The target is acylphosphatase, a small enzyme that hydrolyses acyl phosphates, here from a bacterium of the Terrabacteria group. The site spans one helix and the neighbouring strands of its β-sheet, and the binder is a 123-residue nanobody that meets it mainly through the CDR3 loop.

Target sequence: MEKIRKHIIFRGSVQGVGFRYTAYYAAQQYGVSGWVRNLYDGSVEAEFEGTQADIDSTVACIDNGRFIRIESMEVERIPTEGGSVFSIR

Starting nanobody: EVQLVESGGGLVQPGGSLRLSCAASGFTLSSGKYIGWVRRAPGKGEELVAYINPKSGSTWYADSVKGRFTISADISKNTAYLQMNSLRVEDTAVYYCARLFISNPGNYIFLYWGQGTLVTVSS

The predicted pose of the binder on its target:
Amino acid sequence: MEKIRKHIIFRGSVQGVGFRYTAYYAAQQYGVSGWVRNLYDGSVEAEFEGTQADIDSTVACIDNGRFIRIESMEVERIPTEGGSVFSIR
Amino acid sequence: EVQLVESGGGLVQPGGSLRLSCAASGFTLSSGKYIGWVRRAPGKGEELVAYINPKSGSTWYADSVKGRFTISADISKNTAYLQMNSLRVEDTAVYYCARLFISNPGNYIFLYWGQGTLVTVSS
């Protein structure tokens, strides 16, 4: 399966609820690389690179976080960068 | 717990019809959340087939199915449907319904995939 990369802005109850740590561990579980960071407008920005199924599974794991409530996502496919690391910025 | 359960697949001859159902639980279709159908066939990968916003009634179809497939929703039953007419051999796939977060047809995330329902179109 071909790897793709997506840039996503998550909005909702997404800061102060363990989002970045949940994203980090979910990405490790599914072999997804990229990064996640908080933005000062209260949203969370991330890039995920992997197969589409692995990216979707990573996001589903985040969405299942007990205190995380994703109300919307702004999704854009972007060029892959390669790499094997998912980091919190 | 959000779940989406597909049903209605089967074996059908070319030119035939099937209706797939997608029963949602753990959220309501009236919330304005998109529901979509994706299919997987050997050698083709995943294809976004159609989606609907059940609250607004807004729909979208892939060019490969436009004019043949119709997506709809019954909010009172919390269920979405995919009516598939004029089926072709190339429509053979496992069909999954999912909660969809989408910016446009090329930029989306599908959540809560079930086991899918197999549609086989052959003579």

All structures and effects on binding described here are computed predictions, not laboratory measurements. Residues are numbered sequentially along each chain, not by an antibody scheme. Every change is in the nanobody, and each variant is built on, and compared with, the best design so far.

## Variant 1: Tyr112Ser

Serine replaces Tyr112, a CDR3 residue that hydrogen-bonds to Asp63 on the target's helix. The change is expected to hurt binding and is dropped. The variant has no reliable modelled position on the target, but serine's hydroxyl probably lies too close to the backbone to reach the same partner.

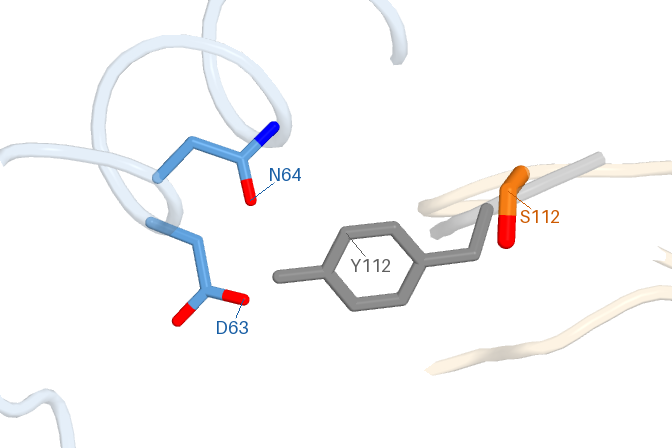
Tyr112Ser is shown with the old side chain in gray, the new one in orange and the target's Asp63 and Asn64 in blue. Here and below, any dashes link polar atoms that lie close in one sampled model; some don't hold up in repeat predictions, and the text doesn't count them.

## Variant 2: Ser103Tyr and Tyr112Asp

Ser103 in CDR3, which hydrogen-bonds to the backbone of the target's Val75, becomes tyrosine, while Tyr112, the partner of the target's Asp63, becomes aspartate. Predicted binding is reduced, and the new contacts are uncertain. A ring could crowd the target's strand, or a carboxylate could repel Asp63.

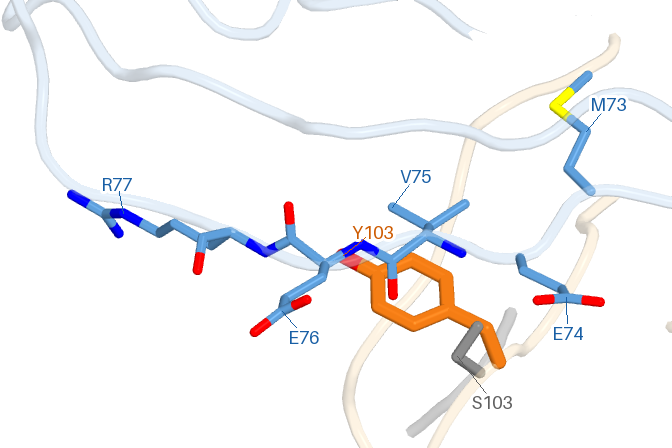
Ser103Tyr is overlaid on the earlier design's pose, beside target residues Met73 to Arg77.

## Variant 3: Ser103Met

Here Ser103 changes alone, trading the hydroxyl that bonds to the target's Val75 for methionine's long thioether side chain. This is expected to hurt. No dependable complex emerges, though the likely costs are the missing hydrogen bond and extra bulk close to the target's backbone.

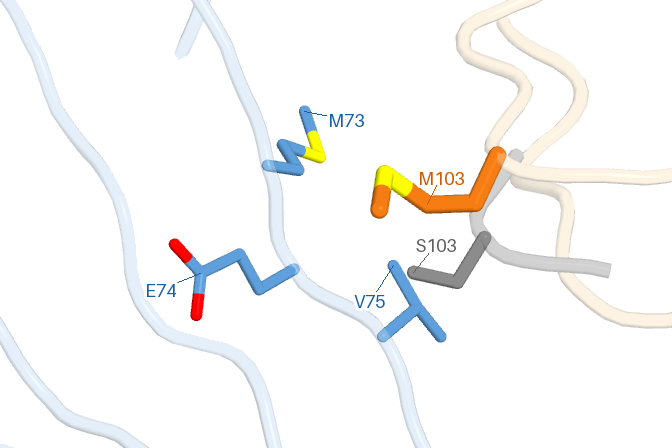
Ser103Met appears with the target's Met73, Glu74 and Val75.

## Variant 4: Tyr112Asn

Asparagine takes the place of Tyr112, which bonds to the target's Asp63. The result is reduced predicted binding, with no clear placement of the nanobody. An amide can donate a hydrogen bond, but this shorter side chain may not span the gap.

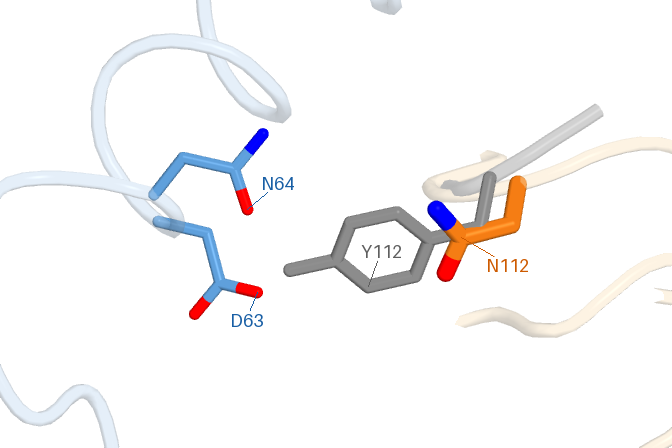
Tyr112Asn is drawn near the target's Asp63 and Asn64.

## Variant 5: Phe101Pro and Phe110Leu

Two CDR3 rings are replaced. Phe101, which rests against the target's Ile70, Ser72 and Met73, becomes proline, and Phe110, which only grazes the target's Asp56, becomes leucine. Together they are expected to hurt, so the starting design stays. The new geometry is uncertain. Proline may sacrifice packing and constrain the loop, but its effect cannot be separated from leucine's.

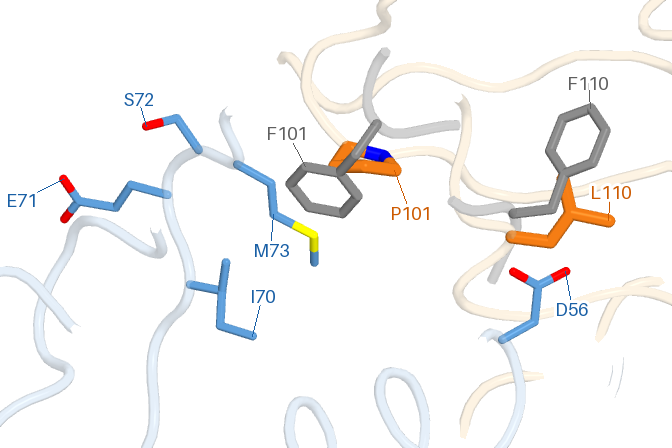
Phe101Pro and Phe110Leu are shown with the target's Asp56 and Ile70 to Met73.

## Variant 6: Phe110Ala

Phe110, with its marginal contact to Asp56 on the target's helix, is cut back to alanine. Predicted binding is improved, and this becomes the best design so far. The backbone of Ala110 now hydrogen-bonds to Asp56. A nonpolar ring offers a carboxylate little, and removing it probably lets the main chain settle against the helix.

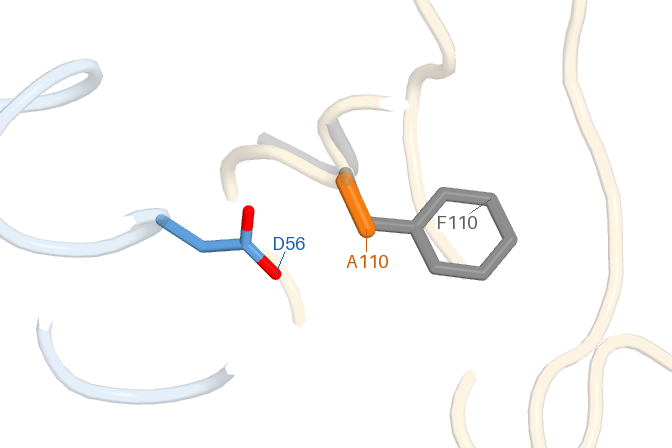
Phe110Ala is seen beside the target's Asp56.

## Variant 7: Ser103Glu and Tyr108Lys

Glutamate replaces Ser103, which now both touches the target's Val75 and bonds to its backbone. Lysine replaces Tyr108, a CDR3 residue whose backbone bonds to the target's Lys6. Predicted binding is greatly reduced, and no trustworthy contacts can be read. Glutamate may fit poorly against the strand, and the new lysine may be repelled by Lys6.

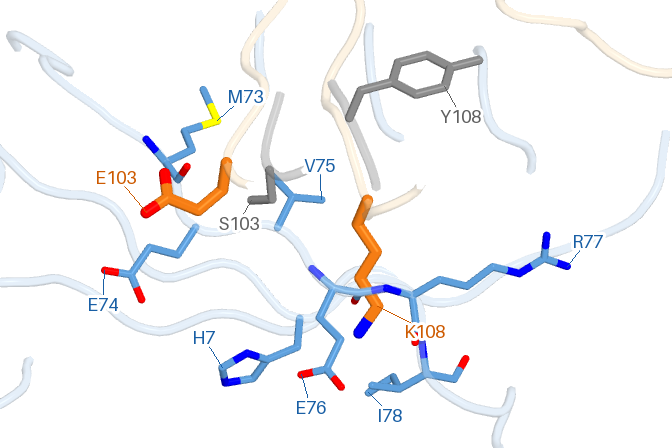
Ser103Glu and Tyr108Lys are laid onto the earlier design's pose, with the target's His7 and Met73 to Ile78.

## Variant 8: Ile109Phe and Ala110Asn

Ile109 in CDR3, nestled among the target's Ile8, Val59, Met73 and Val75, becomes phenylalanine. Ala110, whose backbone bonds to the target's Asp56, becomes asparagine. The pair is expected to hurt badly, and the binding mode is left unresolved. The ring may overfill the hydrophobic patch between helix and sheet, while asparagine puts bulk back at position 110.

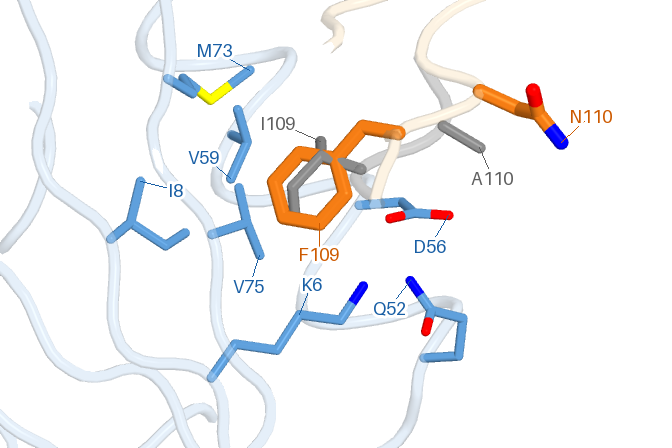
Ile109Phe and Ala110Asn appear among target residues including Ile8, Asp56, Val59, Met73 and Val75.

## Variant 9: Ala110Leu and Leu111Gly

Leucine replaces Ala110 at its contact with the target's Asp56. Glycine replaces the next CDR3 residue, Leu111, which lies on Val59 and Ala60 of the target's helix. Predicted binding is sharply reduced, with no reliable structure to interpret. Glycine removes a nonpolar side chain and probably loosens the loop, though crowding at position 110 could matter as much.

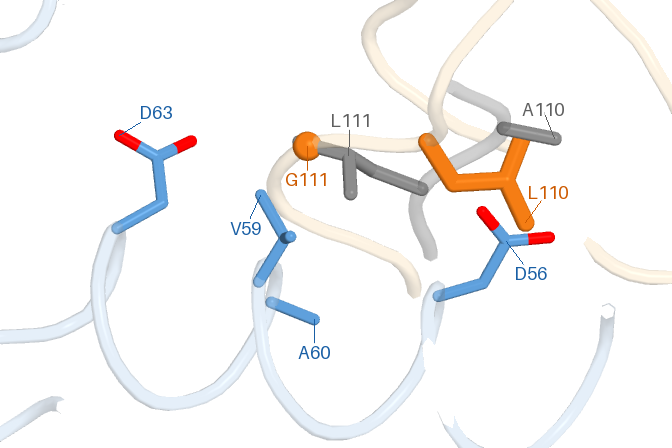
Ala110Leu and Leu111Gly are drawn with the target's Asp56, Val59, Ala60 and Asp63.

## Variant 10: Ser103Leu

Ser103, held against the target's Val75 by packing and a hydrogen bond, becomes leucine. This is expected to hurt considerably. The model cannot place the variant with confidence, but the result echoes methionine: a larger nonpolar group seems a poor substitute for a small hydroxyl, even beside a valine.

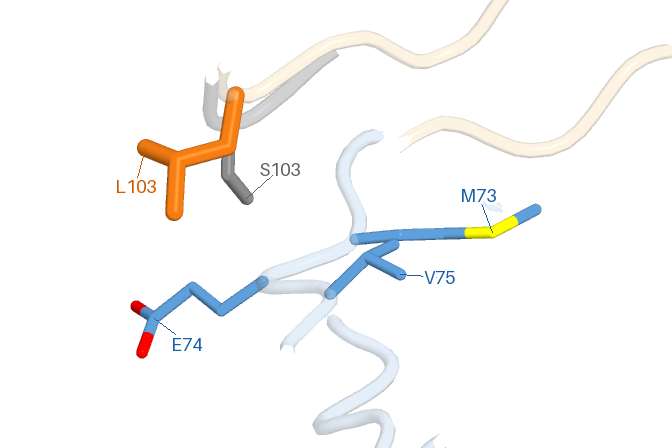
Ser103Leu is shown by the target's Met73, Glu74 and Val75.

## Variant 11: Tyr108Arg

Arginine replaces Tyr108, whose main chain bonds to the target's Lys6. Predicted binding is reduced, and the resulting contacts are unclear. Arginine retains the same backbone groups, so the cost may come from losing the ring or from bringing positive charge near Lys6.

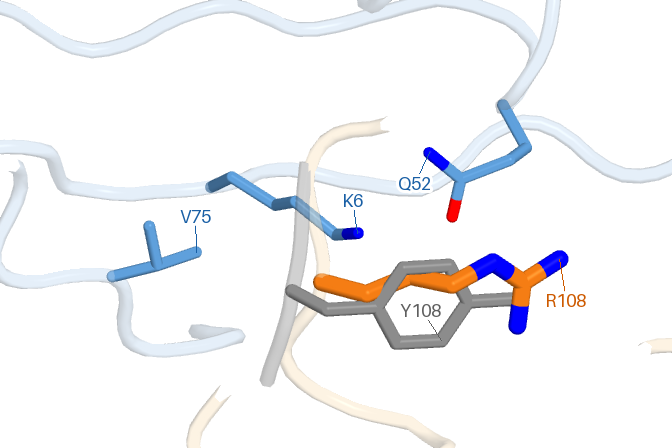
Tyr108Arg appears with the target's Lys6, Gln52 and Val75.

## Variant 12: Ser103Arg and Tyr108Met

Ser103, bonded to the target's Val75, becomes arginine, and Tyr108, bonded through its backbone to the target's Lys6, becomes methionine. A large reduction in predicted binding follows, without a well-defined complex. Arginine fits the pattern of oversized replacements at position 103, so the variant says little about methionine at 108.

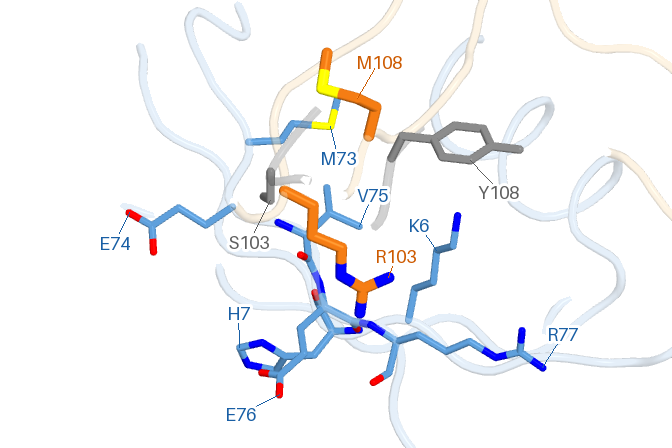
Ser103Arg and Tyr108Met are superposed on the earlier design's pose, near the target's Lys6, His7 and Met73 to Arg77.

## Variant 13: Pro54Leu and Tyr112Asn

Pro54 in CDR2, which has no consistent contact with the target, becomes leucine. Tyr112, which now both touches and bonds to the target's Asp63, becomes asparagine. The combination is expected to help, and both changes join Ala110 in the best design so far.

Neither new residue contacts the target steadily, although the nanobody's Tyr108 gains a hydrogen bond to the target's Gln52. The contacts at the changed positions do not explain the gain. Tyr112Asn alone reduces predicted binding in the starting design, so the difference may lie with Leu54, with Ala110 or with their combination.

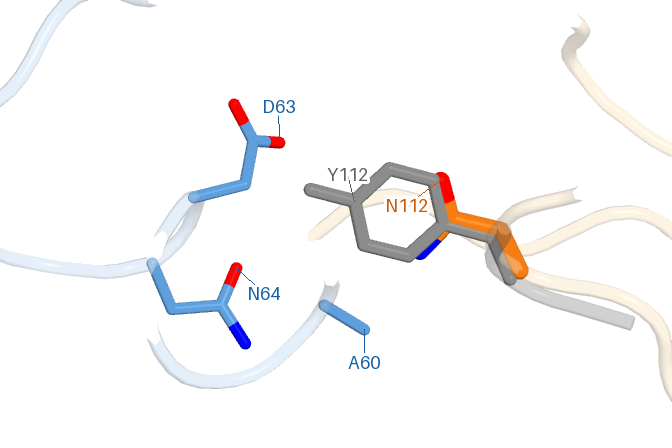
Tyr112Asn is seen with the target's Ala60, Asp63 and Asn64.

## Variant 14: Asn107Asp

Asn107 in CDR3 lies along the target's Val75 and Glu76 and bonds to the backbone of its Arg77. Aspartate keeps that shape and adds a negative charge. Predicted binding is improved, and the change is carried forward.

Asp107 retains those contacts and also presses against Arg77, whose positive charge plausibly favors a carboxylate. Elsewhere, the nanobody's Tyr108 now rests on the target's Gln52 and bonds to it through backbone instead of side chain, and the bond from Ala110 to the target's Asp56 shows up again. The nanobody's framework Glu46 loses a hydrogen bond to Gln52, and its Phe101 leaves the target's Ile70.

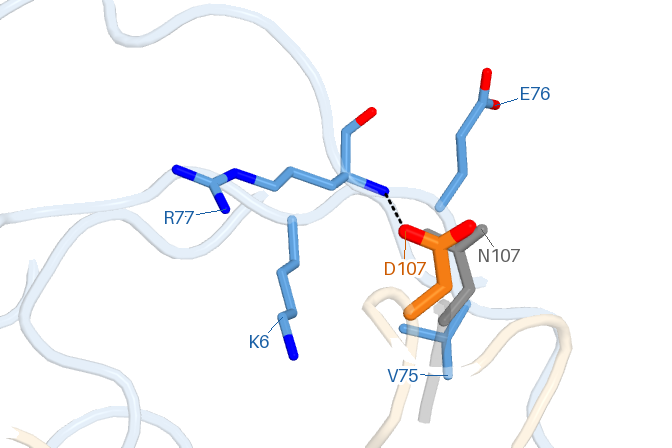
Asn107Asp is drawn beside the target's Lys6, Val75, Glu76 and Arg77.

## Variant 15: Ala110Phe

Ala110, with its backbone bond to the target's Asp56, returns to phenylalanine. The reversal is expected to hurt severely. The nanobody no longer takes up a dependable position, consistent with the ring keeping the loop from seating on the helix.

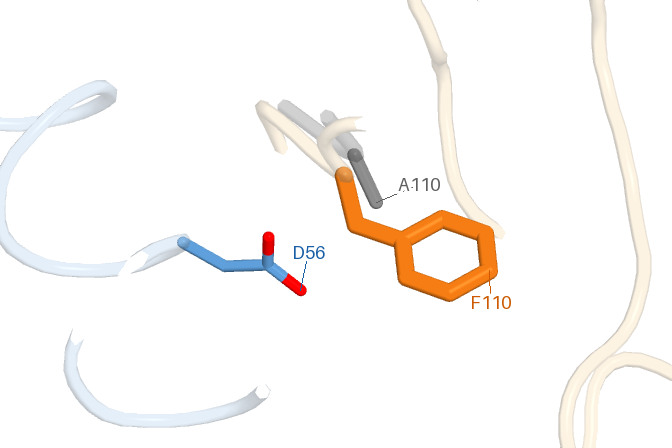
Ala110Phe is shown next to the target's Asp56.

## Variant 16: Ala110Thr

Threonine replaces Ala110, placing a hydroxyl near its backbone bond to the target's Asp56. Predicted binding is greatly reduced, so alanine stays. Thr110 keeps the backbone bond and adds a side-chain bond to Asp56, while the nanobody's Glu46 loses its packing against the target's Gln52. These contacts do not account for so large a loss. The branched side chain may strain the loop, and an added hydrogen bond need not be a net gain.

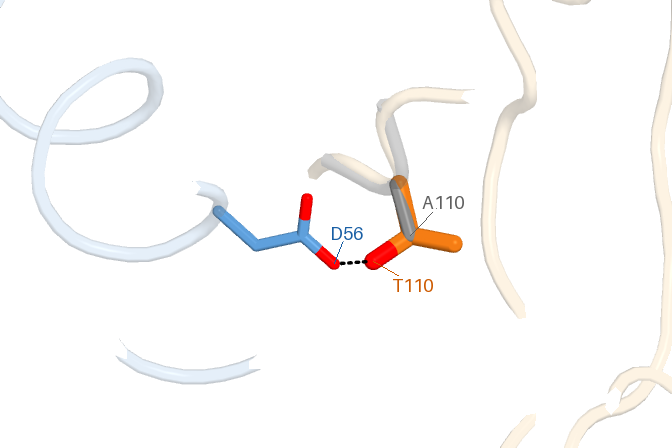
Ala110Thr appears with the target's Asp56.

## The resulting design

The best design overall is variant 14, which carries Pro54Leu, Asn107Asp, Phe110Ala and Tyr112Asn. Its predicted binding is greatly improved over the start, and its interface is modelled with moderate confidence.

Final sequence: EVQLVESGGGLVQPGGSLRLSCAASGFTLSSGKYIGWVRRAPGKGEELVAYINLKSGSTWYADSVKGRFTISADISKNTAYLQMNSLRVEDTAVYYCARLFISNPGDYIALNWGQGTLVTVSS

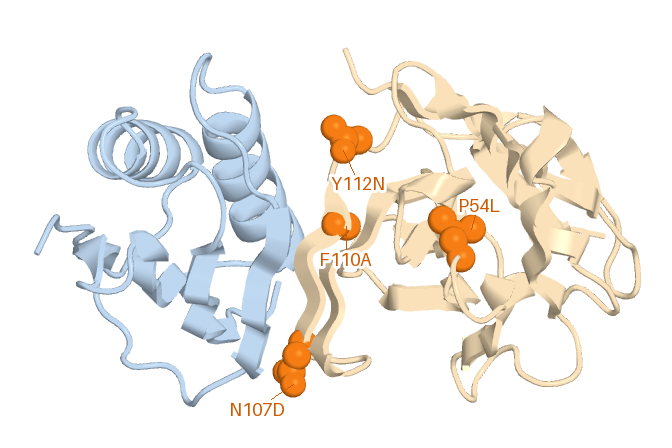
The whole final complex is shown with the target in pale blue, the nanobody in pale orange and the side chains that differ from the start as orange spheres.

The predictions favor a binder with a nonpolar centre flanked by hydrogen bonds involving the backbone. The nanobody's Ile109 occupies the patch formed by the target's Ile8, Val59, Met73 and Val75. Its Phe101 covers the adjoining strand, and its Leu111 and framework Trp113 lie on the helix, where its Arg99 forms a salt bridge with the target's Asp63. Positions 101, 109 and 111 are changed only in pairs, so their individual importance is inferred.

Around that centre, the nanobody fares best in the predictions with a small hydroxyl at 103 for the backbone of the target's Val75, aspartate at 107 beside the target's Arg77, tyrosine at 108, and alanine at 110, where the main chain meets the target's Asp56. Asparagine at 112 is supported only in the company of Leu54 and Ala110. The predictions argue against larger side chains at 103 or 110, against positive charge at 108 and, more tentatively, against reshaping the nonpolar residues at the centre.